A tryptophan sits in a loop of this target, the Tubby C-terminal domain-containing protein from Staphylococcus, offering a broad indole ring for a binder to lie against. The site also takes in loop phenylalanines and leucines, hydrophobic side chains on two helices, and several lysines and arginines. The binder is a helical minibinder of 94 residues. All structures and outcomes here come from computation, not from experiment.

Target sequence: MKKYHYKENFWEGSTKEIAVLNEQDKQVMSLRILNKKKRSKFSSWLSAMKQEYEITDGKDLYEVRRERSLRTLFLPAWQVYHNHKPIGELKASFSWVKSKMRYTDMQANELKLQSGILSHSIIIKDERETELLKSKSSYFKIRTEHEVTIDTDQYPPLLLMLLFQVAFEYFEMMRESAASSGSG

Starting binder: PTVQDALENFISFLRRTIKKDDRDTRRKFSAYVLVFLGNVALYLGKENGDEEAAEEKYSILKADFRKKMKDLVENGSAEEQFEILRKYVKILEQ

Here is the predicted structure of the unmutated complex.
């Protein structure tokens, strides 16, 4: 069981490298937004959906790149790379209750990512329903703080952390979209 | 394969998932409608080489949809949302 934490600005124009810290507050990973973006006053949703990420520990590099094709108009998808080689796909799933995504590797193994019952939590499970990652996030003015627990040897923590970051952004966008329908 | 084909496939999929056209269904659909519209804007912005124009159009359409959302969710139907989405996609394609 390994625990990590990091803070990010939800400021859309930020291109800063984000330090992912271990329990001793030592940086063990670096998370970076790959595509430069302008802050858009008209739609924060589009800015979030365009974001692409990389994460590294200095030895291994994982990245996600947004698919922009007719196939992904309904449910967005990202290609996942390890050291510049494709290793799988992360794709949103239709869901009535909780937001869900699915990561599929080149051997058709699947990870399920879903929002938790408690606010701003995410769970990643394998096909046997084993909980590999759980998180707790909180908003602190203009910043989001993440606490992530990873309990598996089957997947690299860098990969799981990268998938978590994409899922968090997508699930927050979905939550915001649904909440806006109730304005009174 | 076209944006119009993807649009009709999306609508067909949502229509098949309806058990009851109730408020919760319409609320959930409204979120997916906004996601689909945004993805169309991103796709067309890339294809036409003018992402800023597509984002501006999306922002206008999203604001228009949000003005209608409460009434559509409370008093409308899923089919009314689909018709509005068809109109918006035509505007994005212009």
């Amino acid at each position: 069981m390994k625990k990590y934490h990091y803070k990010e600005n939800f400021w859309e124009g930020s291109t800063k490298e984000i330090a992912v810290l271990n329990e001793q507050d030592k940086q063990v990973m670096s998370l970076r937004i790959l595509n430069k973006k302008k802050r858009s006053k008209f739609s924060s949703w589009l800015s979030a959906m365009k974001q692409e990420y990389e994460i590294t520990d200095g030895k291994d590099l994982y990245e996600v790149r947004r698919e922009r094709s007719l196939r992904t108009l309904f449910l967005p998808a990202w290609q996942v790379y390890h050291n510049h080689k494709p290793i799988g796909e992360l794709k949103a799933s239709f869901s009535w209750v909780k937001s869900k995504m699915r990561y599929t590797d080149m051997q058709a193994n699947e990870l399920k990512l879903q929002s938790g019952i408690l606010s701003h939590s995410i769970i990643i499970k394998d096909e046997r329903e084993t909980e590999l990652l759980k998180s707790k996030s909180s908003y602190f003015k203009i910043r989001t703080e993440h606490e992530v627990t990873i309990d598996t040897d089957q997947y690299p923590p860098l990969l799981l952390m990268l998938l978590f970051q994409v899922a968090f952004e997508y699930f927050e966008m979905m939550r915001e979209s649904a909440a806006s329908s109730g304005s009174g | 394969p076209t944006v119009q084909d993807a649009l009709e496939n999306f609508i067909s999929f949502l229509r098949r998932t309806i058990k009851k056209d109730d408020r919760d269904t319409r609320r959930k659909f409204s979120a997916y409608v906004l996601v689909f519209l945004g993805n169309v804007a991103l796709y067309l912005g890339k294809e036409n080489g003018d992402e800023e124009a597509a984002e501006e159009k999306y922002s206008i359409l999203k604001a228009d949809f949000r003005k209608k959302m409460k009434d559509l969710v409370e008093n409308g139907s899923a089919e009314e949302q689909f018709e509005i989405l068809r109109k918006y996609v035509k505007i994005l394609e212009q």

Each mutant is built on the current lead, initially the starting binder, and compared with it. Edits always refer to binder positions.

The first mutant is P1M, at the binder's N-terminus, where proline rests against target Leu70. The P1M variant is predicted to bind the target about as well as the start. Methionine meets the same leucine, so its extra length apparently adds little, and the edit is not kept.

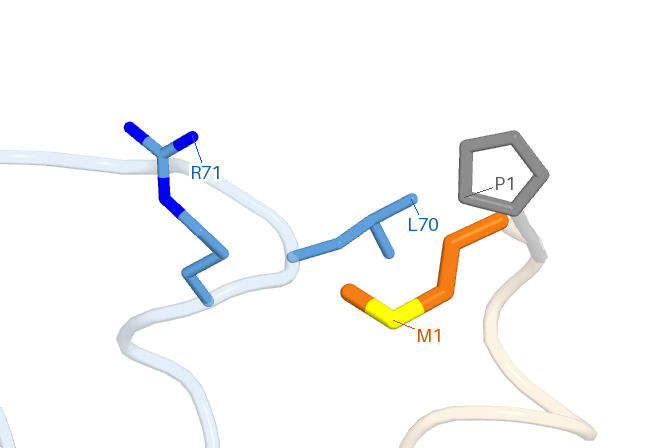
P1M beside target Leu70 and Arg71, with the old side chain in gray, the new one in orange and target residues in blue. Only one of the repeated predictions is pictured each time, with dashes for its possible hydrogen bonds; the discussion ignores those that don't recur across predictions.

T25I/R66Y changes a helix 2 threonine that touches target Trp96 and a helix 3 arginine that hydrogen-bonds to target Ser180. This variant's computed affinity probably stays level with the current lead. Ile25 only grazes the tryptophan, Tyr66 lies against the serine without the hydrogen bond, and binder Leu34 picks up target Trp45. Small gains and losses may be cancelling.

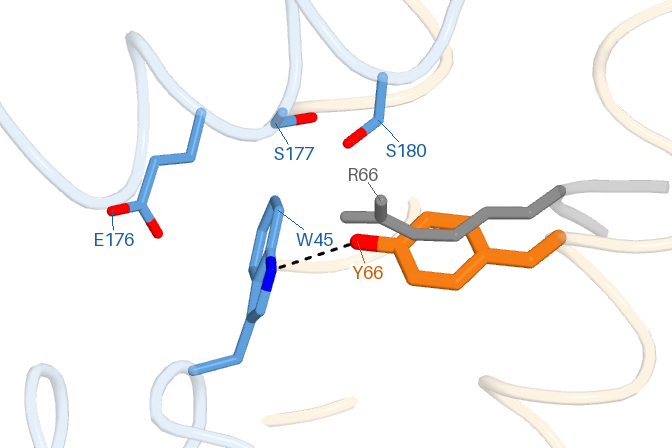
R66Y with target Trp45, Glu176, Ser177 and Ser180.

In A31V/E55A, the original Ala31 faces target Ser177 and Ala178, while Glu55 contacts target Leu46 and forms a salt bridge with Lys50. With both edits engineered in, the target is expected to find the binder an unchanged partner. Val31 also reaches target Met174, and Ala55 gives up the salt bridge and touches target Phe42 instead. Added packing could be offsetting the lost charge pair, or neither may matter much.

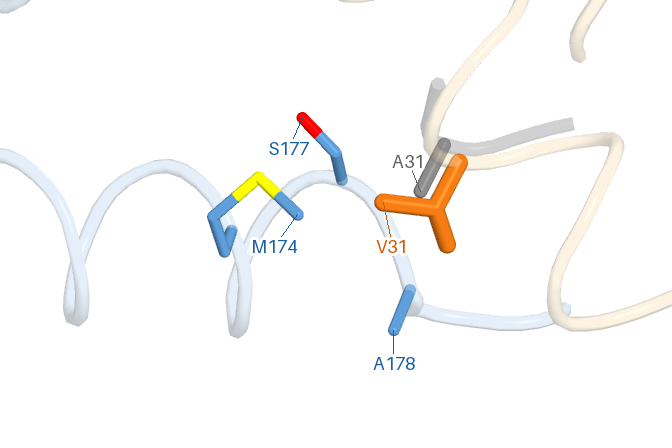
A31V with target Met174, Ser177 and Ala178.

Next is T17N/R66K. Thr17, on helix 1, lies against target Phe94 and Trp96, and binder Arg66 has its hydrogen bond to target Ser180. With these edits, the modelled association seems to hold. Asn17 retains only the phenylalanine contact, while Lys66 still bonds to the serine, which suggests that one long cationic donor can stand in for another.

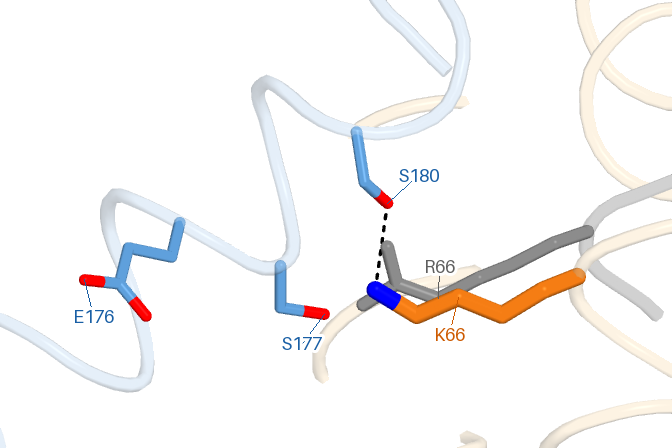
R66K with target Glu176, Ser177 and Ser180.

K28I/Y32F replaces two helix 2 residues that both hydrogen-bond to the backbone of target Ser95. Lys28 also runs along target Trp96, and Tyr32 sits among target Phe74, Phe94 and Met174. With the pair in place, the binder plausibly binds the same, going by the prediction. Both hydrogen bonds disappear, but isoleucine and phenylalanine preserve the nonpolar contacts, so packing is probably the main job of these positions.

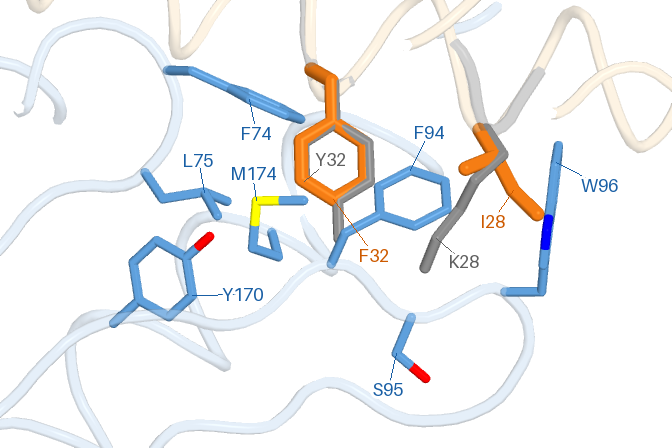
Y32F and K28I with target residues including Phe74, Phe94, Ser95, Trp96 and Met174.

T25M alters only the threonine beside target Trp96. The variant is predicted to bind about as well as the current lead. Methionine stays on the indole, and elsewhere binder Arg66 loses its hydrogen bond to target Ser180. A thioether generally suits an aromatic neighbour, but here it seems to offer no advantage over threonine.

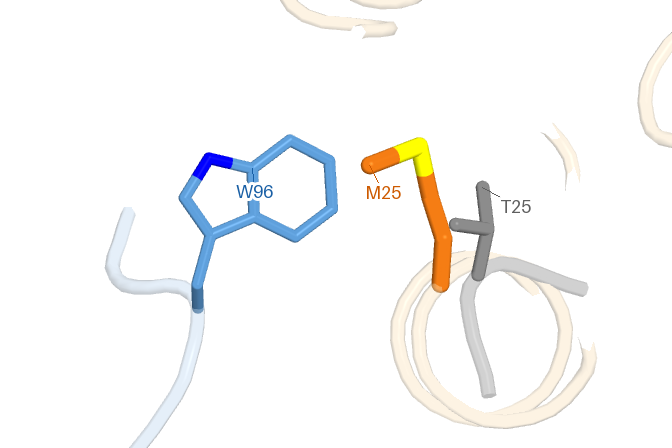
T25M beside target Trp96.

L42M concerns a helix 2 leucine set against target Met49 and Lys50. The mutant's predicted affinity probably remains level with the current lead. Met42 keeps both neighbours and adds target Leu46. Its greater reach may be balanced by the cost of ordering a more flexible side chain.

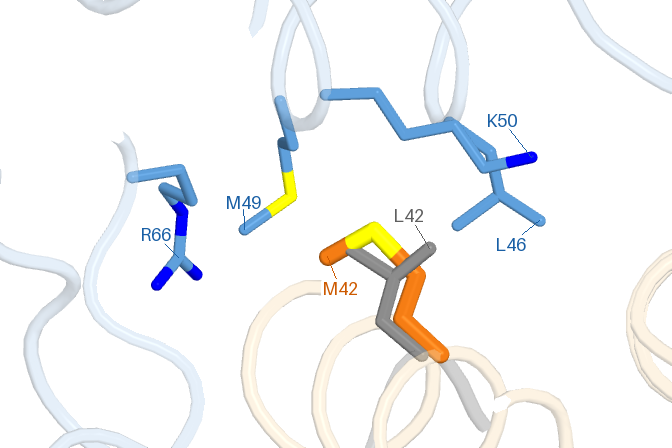
L42M with target Leu46, Met49, Lys50 and Arg66.

V3A/T25S shortens Val3, which just brushes target Leu70 from helix 1, and Thr25, next to target Trp96. If these edits are built in, the target is expected to find the binder a looser partner. Ala3 and Ser25 keep much the same contacts, although binder Thr17 slips off Trp96. That contact also vanishes in T17N/R66K without a penalty, so the contacts do not really explain the drop, and neither edit can be singled out. The starting binder remains the current lead.

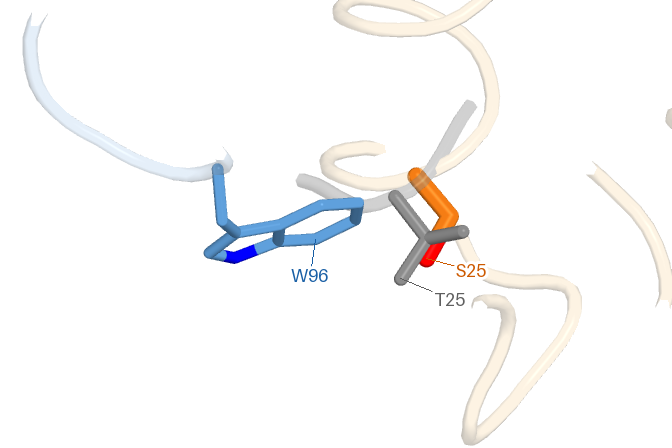
T25S beside target Trp96.

Y58F removes the hydroxyl from a helix 3 tyrosine whose ring lies on target Trp45 and Leu46. With Y58F in place, the binder plausibly binds the target better, according to the calculation. Phe58 keeps both partners. Elsewhere, binder Val3 settles onto target Leu70, Leu34 meets target Trp45, and Glu52 pairs with target Lys41, while binder Arg66 loses its bond to target Ser180. A likely reading is that this greasy patch prefers a ring with no hydroxyl to desolvate. The Y58F mutant becomes the current lead.

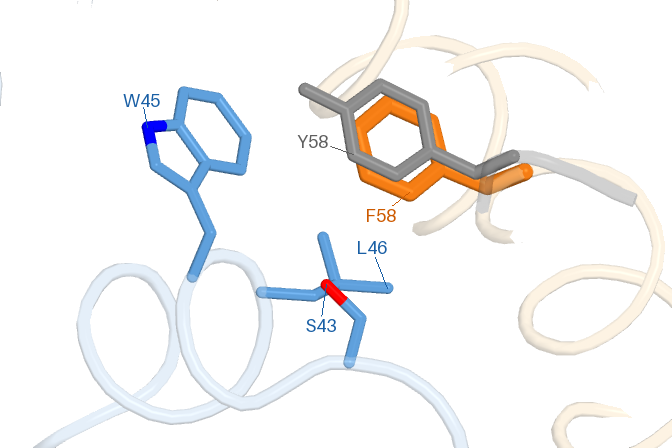
Y58F with target Ser43, Trp45 and Leu46.

V35Y/F58W enlarges that phenylalanine on target Trp45 and Leu46, along with helix 2 Val35, which in the current lead touches target Trp45, Met49 and Pro76. The variant is modelled as binding about equally well. Trp58 has the same partners as before. Tyr35 leaves Trp45, extends to target Tyr170, Met173 and Met174, and hydrogen-bonds to target Arg66. Losses elsewhere, including the salt bridge from binder Glu52, may cancel these additions. Val35 and Phe58 stay.

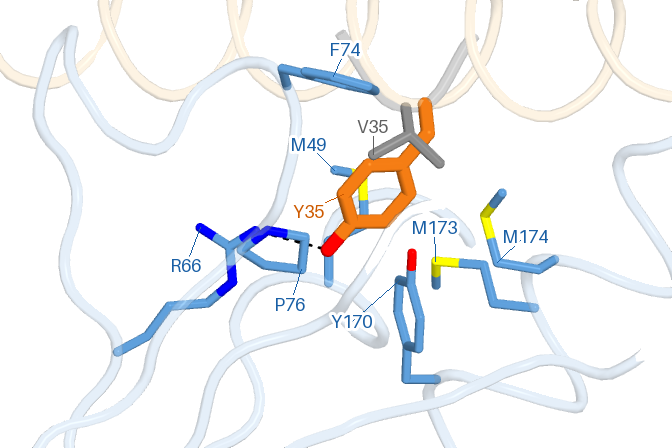
V35Y with target residues including Met49, Arg66, Pro76, Tyr170, Met173 and Met174.

Now take Y32N/E56M. Tyr32 lies among target Phe74, Leu75, Phe94 and Met174 and bonds to the Ser95 backbone, while Glu56, on helix 3, touches target Phe42. The computed affinity probably sinks below that of the current lead. Met56 still meets Phe42, but Asn32 retains only Phe94. Since phenylalanine is tolerated at position 32 without the hydrogen bond, loss of the ring is the likeliest cause, though the two edits are not tested separately. Neither is carried forward.

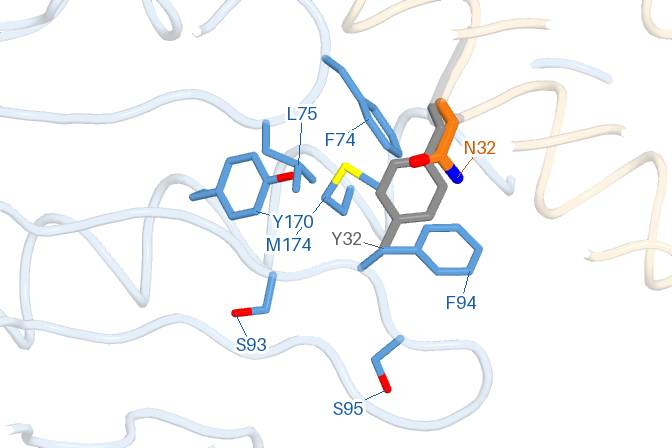
Y32N with target residues including Phe74, Leu75, Phe94, Ser95 and Met174.

F10L swaps out a helix 1 phenylalanine that contacts target Phe74. The target is predicted to find this mutant an unchanged partner. Leu10 still touches Phe74, so an aliphatic group appears sufficient here. Farther off, binder Arg66 gains a salt bridge to target Glu176, while binder Lys28 and Asn39 give up hydrogen bonds to the target backbone.

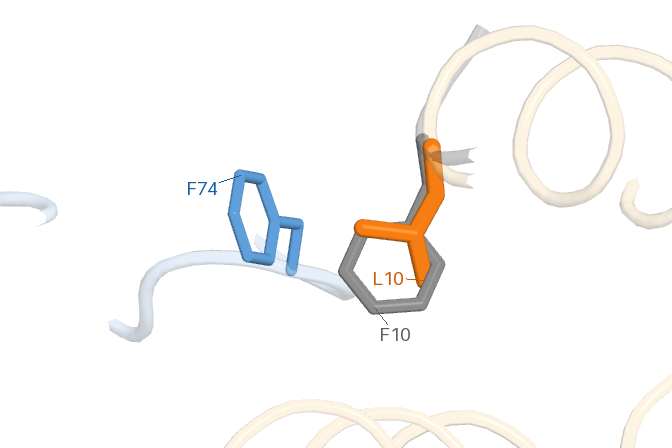
F10L beside target Phe74.

V35F/Y43N edits the valine next to target Trp45, Met49 and Pro76, plus a helix 2 tyrosine that covers target Ser69, Leu70 and Leu73. In the model, association with the target seems to hold. Phe35 trades Pro76 for target Tyr170, Met173, Met174 and Ser177, whereas Asn43 keeps only Leu73. Position 35 evidently has room for a ring, and any benefit from it could be masked by the smaller residue at 43.

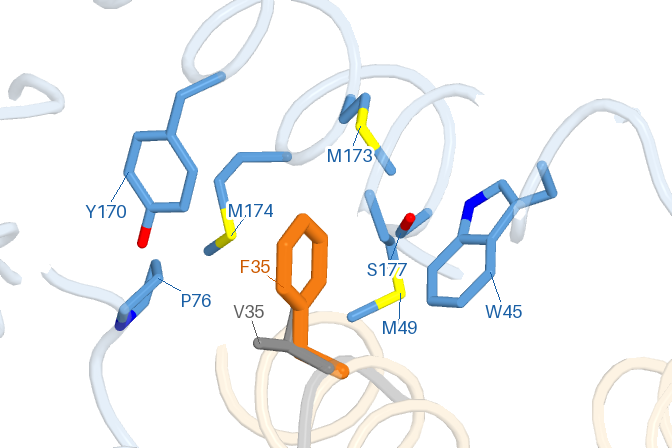
V35F with target residues including Trp45, Met49, Tyr170, Met173 and Met174.

E52F replaces a helix 3 glutamate that leans on target Lys41 and Phe42 and forms a salt bridge with the lysine. With E52F in place, predicted binding is plausibly the same. Phe52 touches only Phe42. Either the aromatic contact makes up for the charge pair or the position contributes little. The current lead still carries Y58F alone.

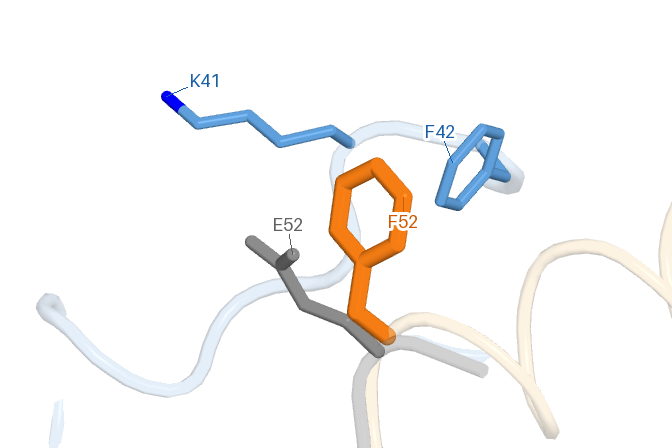
E52F with target Lys41 and Phe42.

In F29L/M69Q, the outgoing Phe29 of helix 2 rests on target Trp96, and Met69 of helix 3 scarcely reaches target Ser181. The variant is predicted to bind the target better. Leu29 stays on Trp96, binder Leu14 now contacts both that tryptophan and target Phe74, and the backbone of binder Thr17 hydrogen-bonds to Trp96, although binder Lys28 loses its bond to the tryptophan's backbone. Gln69 bonds to the backbone of target Ser177 and lies against Ser180. The smaller leucine may let the indole settle nearer helix 1, and an amide probably suits the serine-rich stretch better than methionine does. The credit cannot be divided, and both edits join the current lead.

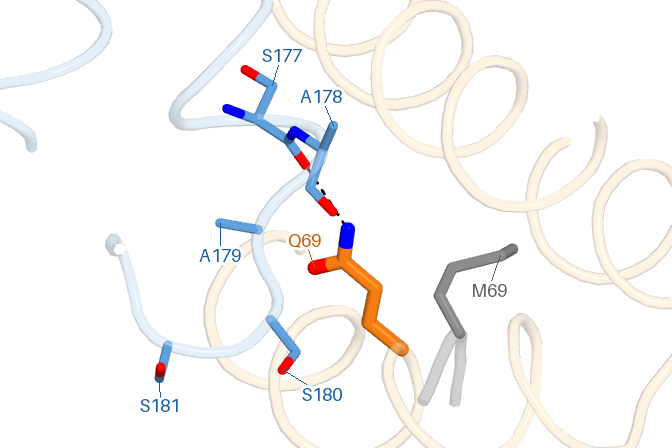
M69Q with target Ser177, Ala178, Ala179, Ser180 and Ser181.

A31H puts an imidazole where Ala31 now faces target Met174, Ser177 and Ala178. This variant's computed affinity probably falls far below the current lead. His31 has the same neighbours, but binder Val35 loses target Trp45, and binder Arg66 loses a hydrogen bond to the backbone of target Ala179. Given that valine is tolerated in A31V/E55A, the likely problem is a larger, more polar ring wedged where the two chains approach closely. The edit is dropped.

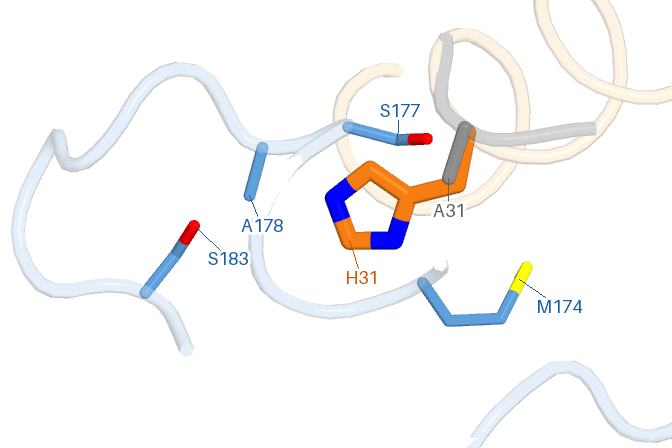
A31H with target Met174, Ser177, Ala178 and Ser183.

The best design overall is F29L/Y58F/M69Q, which is predicted to bind far better than the starting binder.

Final sequence: PTVQDALENFISFLRRTIKKDDRDTRRKLSAYVLVFLGNVALYLGKENGDEEAAEEKFSILKADFRKKQKDLVENGSAEEQFEILRKYVKILEQ

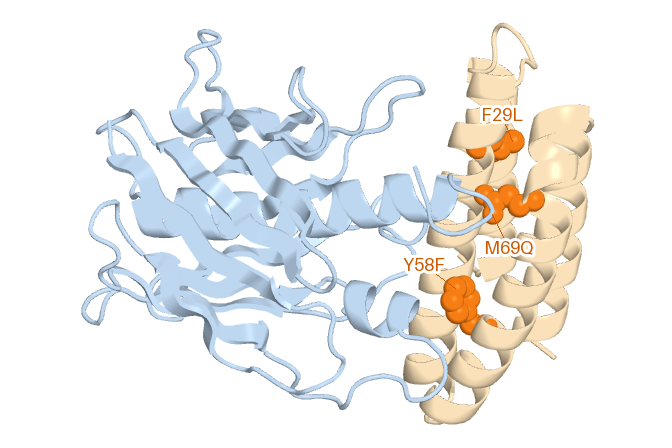
The whole final complex, with the target in pale blue, the binder in pale orange and the side chains that differ from the start as orange spheres.

For this target, the predictions favor a hydrophobic face over the loop residues Leu73, Phe74, Phe94 and Trp96. Binder Phe10, Phe13, Leu14, Leu29, Tyr32 and Phe36 supply much of it. Position 32 appears to need an aromatic ring, with the hydroxyl optional, while position 10 accepts leucine. Against target Trp45 and Leu46, position 58 does better with phenylalanine than tyrosine, the one gain traced to a single edit, and tryptophan is tolerated there alongside V35Y. Leucine at 29 is favored together with glutamine at 69, which offers a hydrogen bond to the backbone of target Ser177.

Polar contacts complete the modelled interface: binder Asn39 bonds to target Arg66, and binder Glu51, Glu52 and Glu55 pair with target Arg68, Lys41 and Lys50, respectively. The salt bridges from 52 and 55 each appear replaceable, and extra bulk at 35 or extra reach at 42 brings more contact without a predicted gain in the mutants tried. Above all, the predictions favor keeping position 31 small and nonpolar and avoiding histidine there. They also argue against Y32N/E56M, which removes the ring at 32, and against shortening Val3 and Thr25 together.